Interviewer: The target is a DUF4287 domain-containing protein from the Bacteroidota/Chlorobiota group: MSFQAYLDNIKAKTGKTPEDFQKLAEAKGLLEKGALKPTTKAGDIVQWLKEDFELGHGHAMAIYAWFKGKRE

The starting design is a 91-residue minibinder: QSKEEELKEEISDALEFLADIAEDAVRKAKGGSREEKAKIAKDAKDELSAYWFDFLEDKKEELDNFPEVKREADRRFQRLFIEFVEAFLNN

Predicted complex (target, then binder):
């Protein structure tokens, strides 16, 4: 499964793009100015996405990767 | 479903994501210059290692409770990583 396929599946399930999750993560204090804070762990992002959006672990990791700069 | 089974599912999902990263990197490097291939390989190796480290830290408590599951997970990651490196040596 390609990285874009992970993002497509996430949008199909949640109605949200990675940019939408970025805004939500900033509102929760996990990101600042579009970047992960030094205090934000991968587990913070993954757990948030699993709890609030019911994403599987691999799909949550895809959003975490996007926050770290992965686009493809 | 038991805690052990849930952990195994999470491991499989994490490794599948890493395998997809590795496969994409091999595909992107095909036909590239030696310098382009080396950069793609280095970036992918760094990604795989960083994401696996992050996963192990996130699941440390669960993995400590199931050491045989942790050993199998590390073996699976090592095999994935070795196969990835070999794909670039043959590319």
């Amino acid at each position: 499964m390609s990285f874009q396929a992970y993002l497509d599946n996430i949008k199909a399930k949640t109605g949200k793009t990675p940019e939408d999750f970025q805004k939500l993560a900033e509102a929760k204090g996990l990101l600042e100015k579009g970047a992960l804070k030094p205090t934000t762990k991968a587990g913070d992002i993954v757990q948030w996405l699993k709890e609030d959006f019911e994403l599987g672990h691999g799909h949550a990791m895809a959003i975490y990767a996007w926050f770290k700069g992965k686009r493809e | 479903q038991s805690k052990e089974e849930e952990l195994k599912e999470e491991i499989s999902d994490a490794l599948e994501f890493l395998a997809d990263i590795a496969e994409d990197a091999v595909r992107k490097a095909k036909g590239g210059s030696r310098e382009e291939k080396a950069k793609i390989a280095k970036d992918a190796k760094d990604e795989l290692s960083a994401y696996w480290f992050d996963f192990l830290e996130d699941k440390k408590e669960e993995l400590d409770n199931f050491p045989e599951v942790k050993r199998e997970a590390d073996r699976r990651f090592q095999r994935l990583f070795i196969e990835f490196v070999e794909a670039f040596l043959n590319n």

Where do they meet?

Designer: On a mostly helical face of the target. From binder helix 1, Phe17 rests on target Tyr6, Met61 and Ala62, Asp20 hydrogen-bonds to target Tyr6 and the Met1 backbone, and Glu10 pairs with target Lys50. From helix 2, Tyr51 covers target Met61, Tyr64 and Ala65, while Glu47 pairs with target Lys70. Every structure and outcome here is a prediction, with nothing measured.

Interviewer: The first candidate gives the binder Ala14Val/Ile21Leu. What happens?

Designer: It is more likely to bind, by the model, and becomes the running best. In helix 1, Ala14 only grazes target His57 and Met61, whereas valine settles against His57. Leu21 lies against target Phe3 and Lys70, where isoleucine hardly reaches the lysine. Binder Asp54 also gains a salt bridge to target Lys68. Better hydrophobic filling is a plausible cause, though neither mutation can take sole credit.

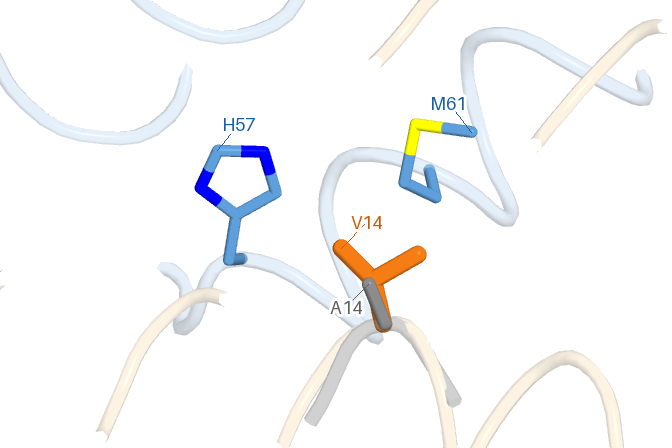
Ala14Val beside target His57 and Met61, with the old side chain gray, the new one orange and target residues blue. The close-ups each come from a single predicted structure, whose polar contacts are dashed; some don't hold up in repeat predictions, and the text doesn't count them.

Interviewer: What about Glu10Tyr/Asp13Asn/Asp24Ser?

Designer: That is far less likely to bind, and the model cannot place it reliably. Helix 1 gives up three acids: Glu10, which pairs with target Lys50 and touches His57; Asp13, also against His57; and Asp24, against target Ser2. Tyrosine cannot form the salt bridge, which may matter, but the mutations can't be separated.

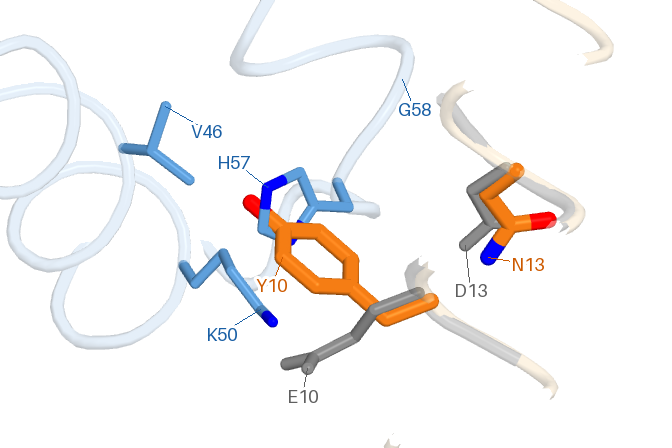
Glu10Tyr and Asp13Asn, overlaid on the earlier pose, near target Lys50 and His57.

Interviewer: And Tyr51Val/Asp54Ile/Asp58Tyr, in helix 2?

Designer: Predicted binding becomes much less likely, with no dependable arrangement. Valine probably cannot span target Met61, Tyr64 and Ala65 as the Tyr51 ring does. Isoleucine cannot reproduce Asp54's hydrogen bond to target Tyr64 or its pairing with Lys68. Position 58 also brings a bulky ring to where aspartate sits against target Gly43.

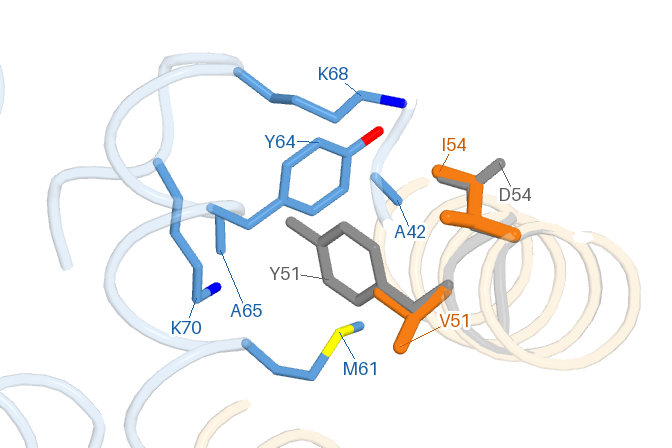
Asp54Ile and Tyr51Val, overlaid on the earlier pose, near target Met61, Tyr64, Ala65 and Lys68.

Interviewer: How does Asp20Tyr/Glu47Asp fare?

Designer: By the model, it is far less likely to bind. Tyr20 abandons aspartate's hydrogen bonds to target Met1 and Tyr6, lying instead against Ser2 and Phe3 and hydrogen-bonding to Lys70 and the Glu72 backbone. The shorter Asp47 pairs with target Lys68 instead of Lys70. Despite gains elsewhere, binder Glu10 and Asp13 lose target His57, and Leu21 loses target Phe3. I infer that the new contacts come at the cost of the original fit.

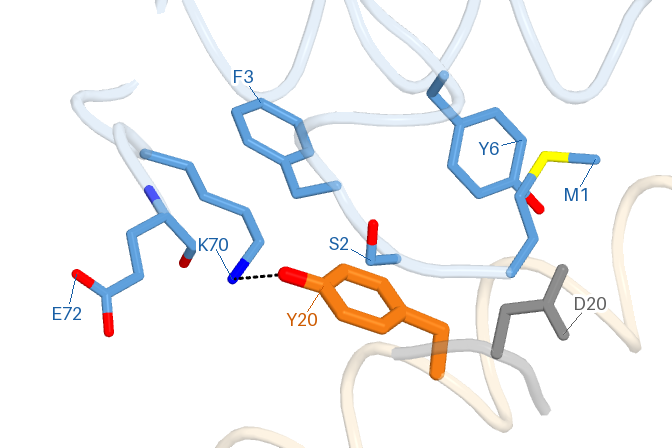
Asp20Tyr among target Met1, Ser2, Phe3, Tyr6, Lys70 and Glu72.

Interviewer: What does Phe17Arg/Lys28Arg do?

Designer: It leaves the binder much less likely to bind in the prediction, and its position uncertain. Arg17 brings a charge to the largely nonpolar patch of target Tyr6, Met61 and Ala62, which I suspect is the costly part. Position 28, where lysine hydrogen-bonds to the target's Glu72 backbone, stays positive.

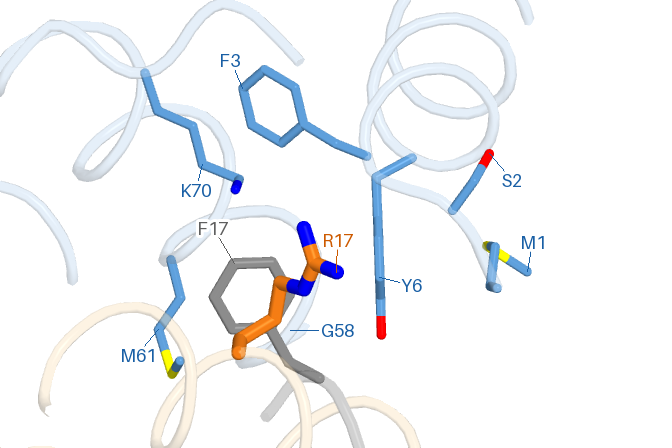
Phe17Arg near target Phe3, Tyr6, Gly58 and Met61.

Interviewer: Suppose the mutations are Phe17Tyr/Asp20Leu/Asp58Glu.

Designer: The model finds that far less likely to bind and settles on no clear complex. Tyrosine keeps the ring at 17 but adds a hydroxyl, which may lack room or a partner. Leucine's side chain cannot make Asp20's hydrogen bonds to target Met1 and Tyr6, and Glu58 lengthens the acid beside target Gly43. Any could contribute.

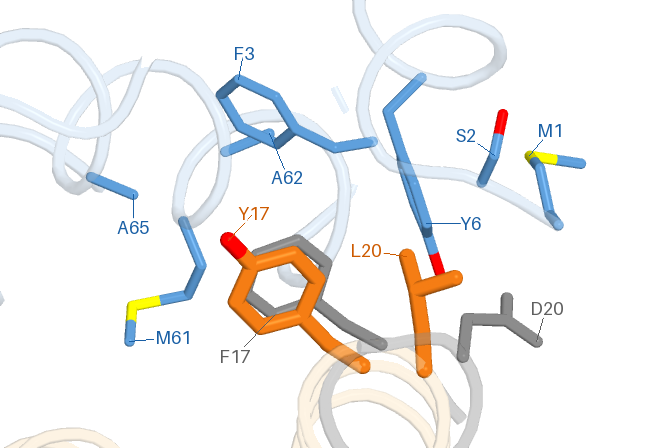
Phe17Tyr and Asp20Leu near target Met1, Tyr6, Met61 and Ala62.

Interviewer: And Glu16Tyr/Phe17Tyr?

Designer: Again the computed chance of binding falls steeply, without a trustworthy placement. Binder Glu16 only brushes target Tyr6, so it has little contact to lose. That strengthens my suspicion of the hydroxyl at 17, though a new ring at 16 could interfere too.

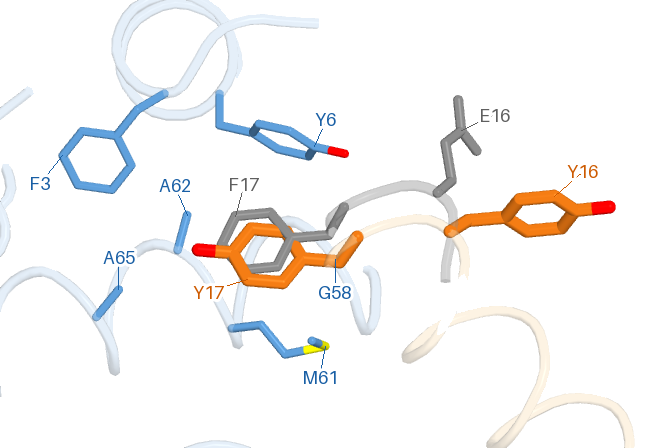
Phe17Tyr and Glu16Tyr near target Tyr6, Met61 and Ala62.

Interviewer: What comes of Glu47Ser/Asp54Lys?

Designer: A design much less likely to bind, which the model cannot position with confidence. These helix 2 acids pair with target Lys70 and Lys68 respectively. Serine removes one negative charge, and lysine reverses the other, also displacing the partner of target Tyr64. This positive edge of the target seems to prefer acids opposite it.

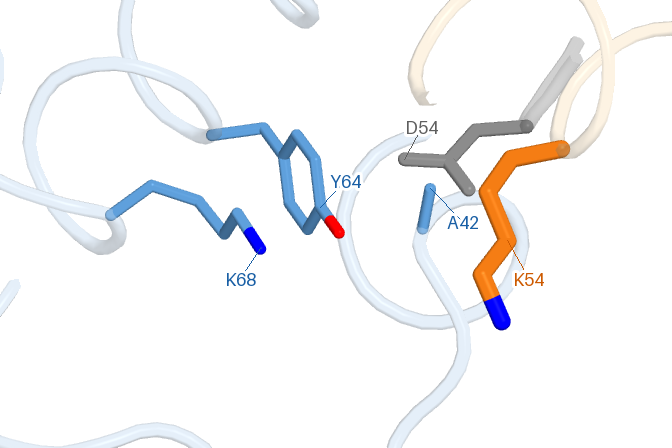
Asp54Lys near target Ala42, Tyr64 and Lys68.

Interviewer: How about Asp20Asn/Lys28Arg?

Designer: This one is more likely to bind, by the model, and takes over as the running best. Asn20 keeps aspartate's size, its packing against target Met1 and Tyr6, and the Tyr6 hydrogen bond, but loses the bond to the Met1 backbone. Arg28 loses the bond to target Glu72 and stays near the like-charged Lys70. The contacts don't explain the gain. Arg28's acceptance here does cast more suspicion on Arg17 in the earlier pairing.

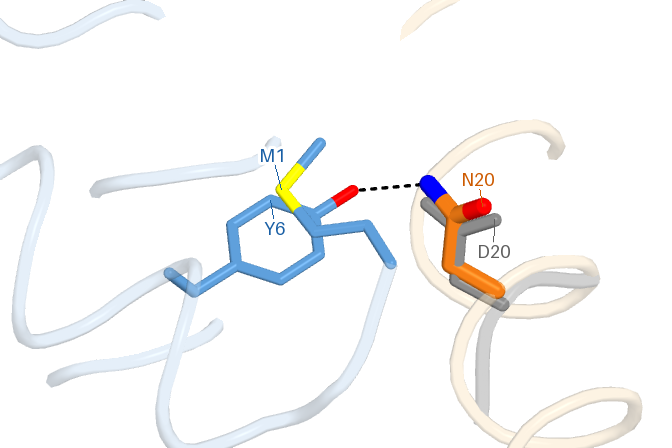
Asp20Asn beside target Met1 and Tyr6.

Interviewer: What is the call on Lys45Ala/Trp52Phe/Val69Ile?

Designer: The model rates it more likely to bind, so it is the new running best. Binder positions 45 and 52 lie in helix 2 and position 69 in helix 3, and none keeps steady contact with the target before or after. Alanine favors helices, and the other swaps might adjust the binder's own packing, but that is conjecture.

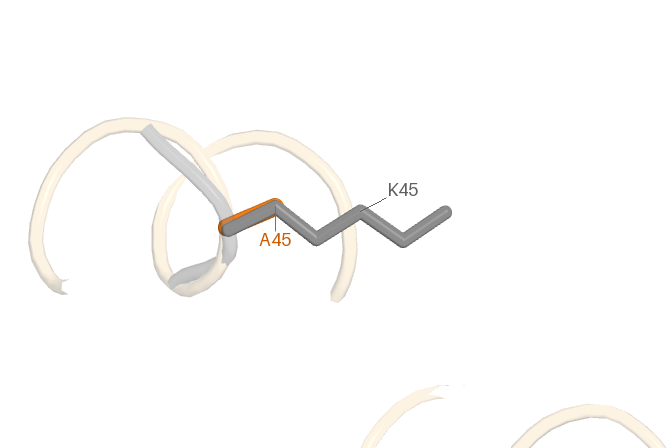
Lys45Ala, with no target residue near enough to draw.

Interviewer: And Glu10Leu/Asn20Met/Leu21Trp?

Designer: Far less likely to bind, says the model, with no convincing placement. Leu10 cannot pair with target Lys50, and Met20 is a poor substitute for asparagine's hydrogen bond to target Tyr6. Tryptophan may be too large for leucine's place against target Phe3 and Lys70. Extra hydrophobic bulk apparently does not make up for polar partners and shape.

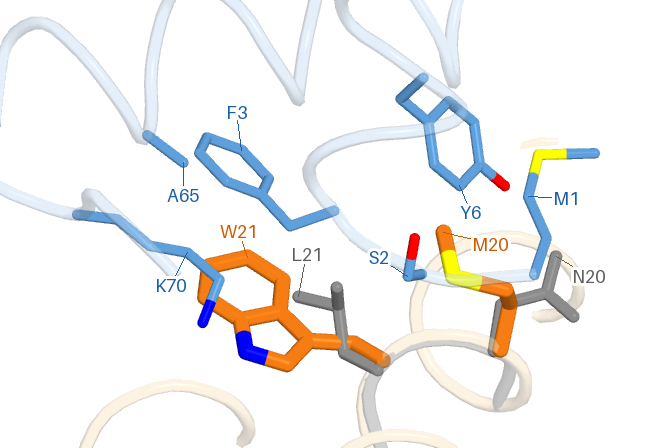
Asn20Met and Leu21Trp, overlaid on the earlier pose, near target Met1, Phe3, Tyr6 and Lys70.

Interviewer: What follows from Asp46Lys/Asp58Met?

Designer: It is about as likely to bind in the model, so the running best stays. Binder position 46 has no lasting target contact with either charge. Met58 gives up aspartate's hydrogen bond to the target's Gly43 backbone but spreads across Ala42, Gly43 and Val46. Added nonpolar contact may offset the lost bond.

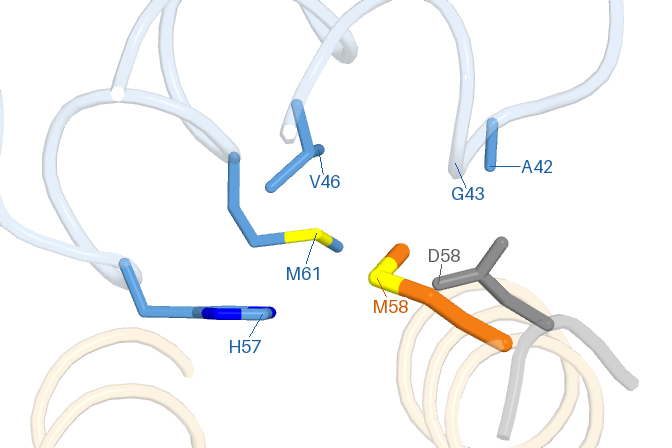
Asp58Met near target Ala42, Gly43 and Val46.

Interviewer: And Phe66Met/Asp74Lys?

Designer: The predicted likelihood of binding is essentially unchanged, and neither mutation is kept. Binder position 66 is in a loop and 74 in helix 3. Neither engages the target steadily in either form, which may be why even a charge reversal passes unnoticed.

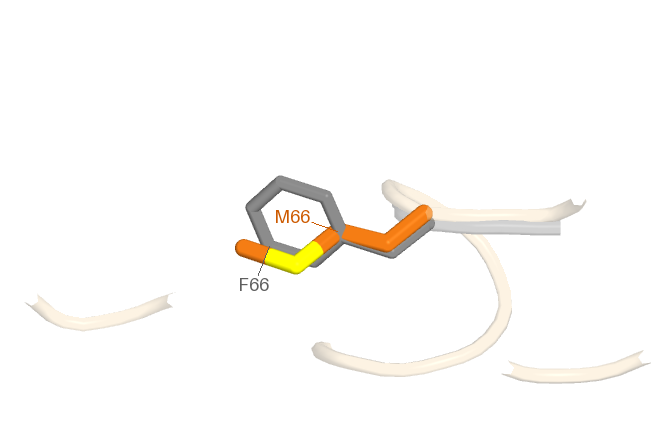
Phe66Met, with no target residue within drawing range.

Interviewer: Where does Val14Ile/Glu47Gln/Asp58Glu land?

Designer: Roughly level, by the model, leaving the running best in place. Ile14 leans on target Met61 instead of His57. Gln47 replaces the salt bridge to target Lys70 with a hydrogen bond. Glu58 trades the bond to target Gly43's backbone for one to His57, and reaches Val46. Each still finds a partner, suggesting some latitude at these positions.

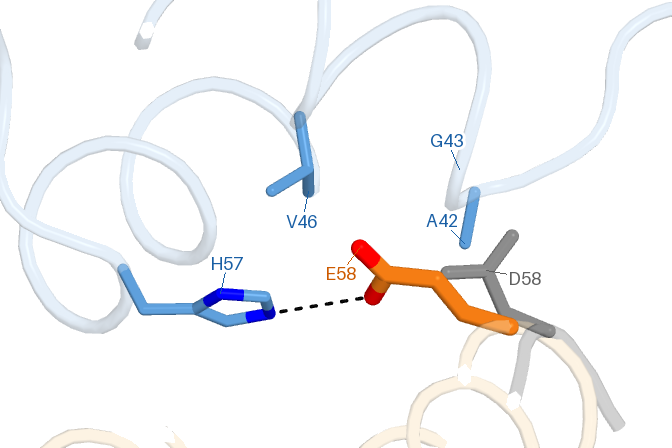
Asp58Glu near target Gly43, Val46 and His57.

Interviewer: What about Phe17Ile/Leu21Ile?

Designer: Binding is predicted to be far less likely, and no reliable complex emerges. Isoleucine is hydrophobic, but it is smaller than phenylalanine and branches near the backbone, so it probably covers target Tyr6, Met61 and Ala62 poorly. Position 21 also reverts to the residue that originally falls short of target Phe3.

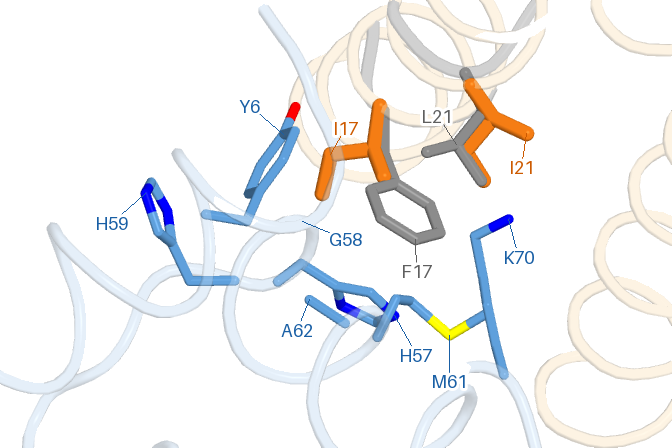
Phe17Ile and Leu21Ile, overlaid on the earlier pose, near target Tyr6, Met61, Ala62 and Lys70.

Interviewer: And Phe17Ile/Arg28Lys/Phe55Met?

Designer: The model makes it much less likely to bind and leaves its placement unresolved. Besides the ring at 17, the binder loses the Phe55 ring that rests on target His57. Lys28 appears in earlier designs that the model places well, so the missing rings are the likelier causes.

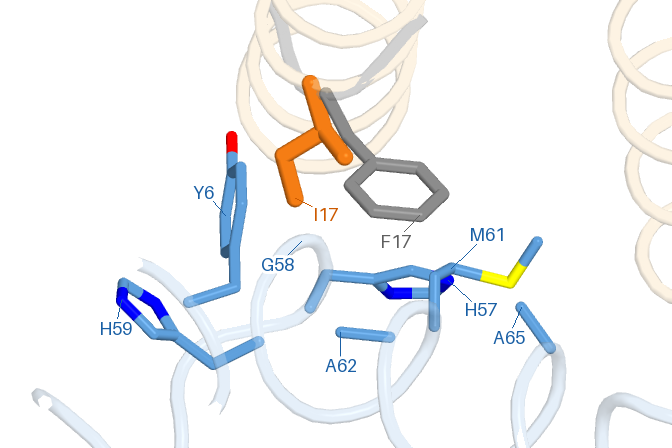
Phe17Ile, overlaid on the earlier pose, near target Tyr6, His57, Met61 and Ala62.

Interviewer: How does Phe17Ile/Lys59Ala do?

Designer: It too is far less likely to bind by the model, with no settled position. Binder Lys59 scarcely touches target His57, so trimming it should cost little directly. That points again to the loss of Phe17's packing, although position 17 never changes alone.

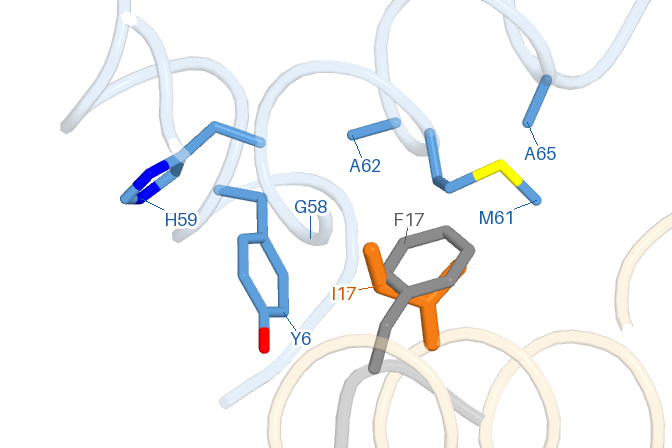
Phe17Ile near target Tyr6, Gly58, Met61 and Ala62.

Interviewer: Which design comes out best overall?

Designer: The one carrying Ala14Val/Asp20Asn/Ile21Leu/Lys28Arg/Lys45Ala/Trp52Phe/Val69Ile. By the model, it is far more likely to bind than the starting design, and its interface is confidently predicted.

Its sequence is: QSKEEELKEEISDVLEFLANLAEDAVRRAKGGSREEKAKIAKDAADELSAYFFDFLEDKKEELDNFPEIKREADRRFQRLFIEFVEAFLNN

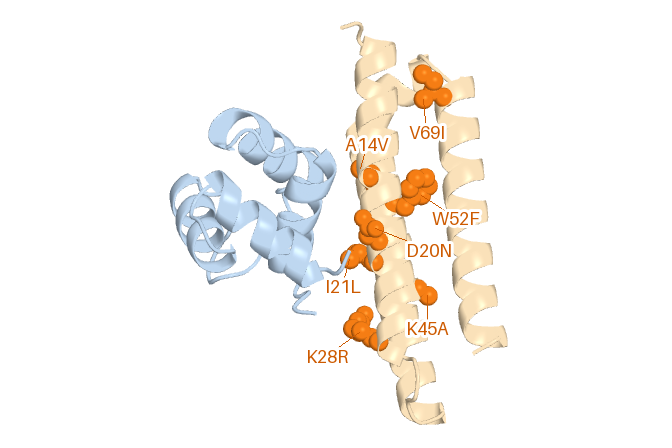
The final complex, with the target pale blue, the binder pale orange and side chains that differ from the start as orange spheres.

Interviewer: So what does this target want from a binder?

Designer: The predictions favor a nonpolar center built on binder Phe17, against target Tyr6, Met61 and Ala62. Around it they favor valine or isoleucine at 14, leucine at 21 against target Phe3, and the rings of Tyr51 over target Met61 and Ala65 and Phe55 on target His57.

At the rim, they favor binder Glu10 opposite target Lys50, a compact hydrogen-bonding residue such as Asn20 for target Tyr6, and Asp54 for target Tyr64. Binder position 47 accepts glutamate or glutamine facing target Lys70, and 58 accepts aspartate, glutamate or methionine.

They argue against replacing Phe17, even with tyrosine or isoleucine, against large or hydrophobic residues at 20, and against stripping several rim acids or putting a positive charge at 54. Since all these mutations come in combinations, each preference for a single position remains an inference.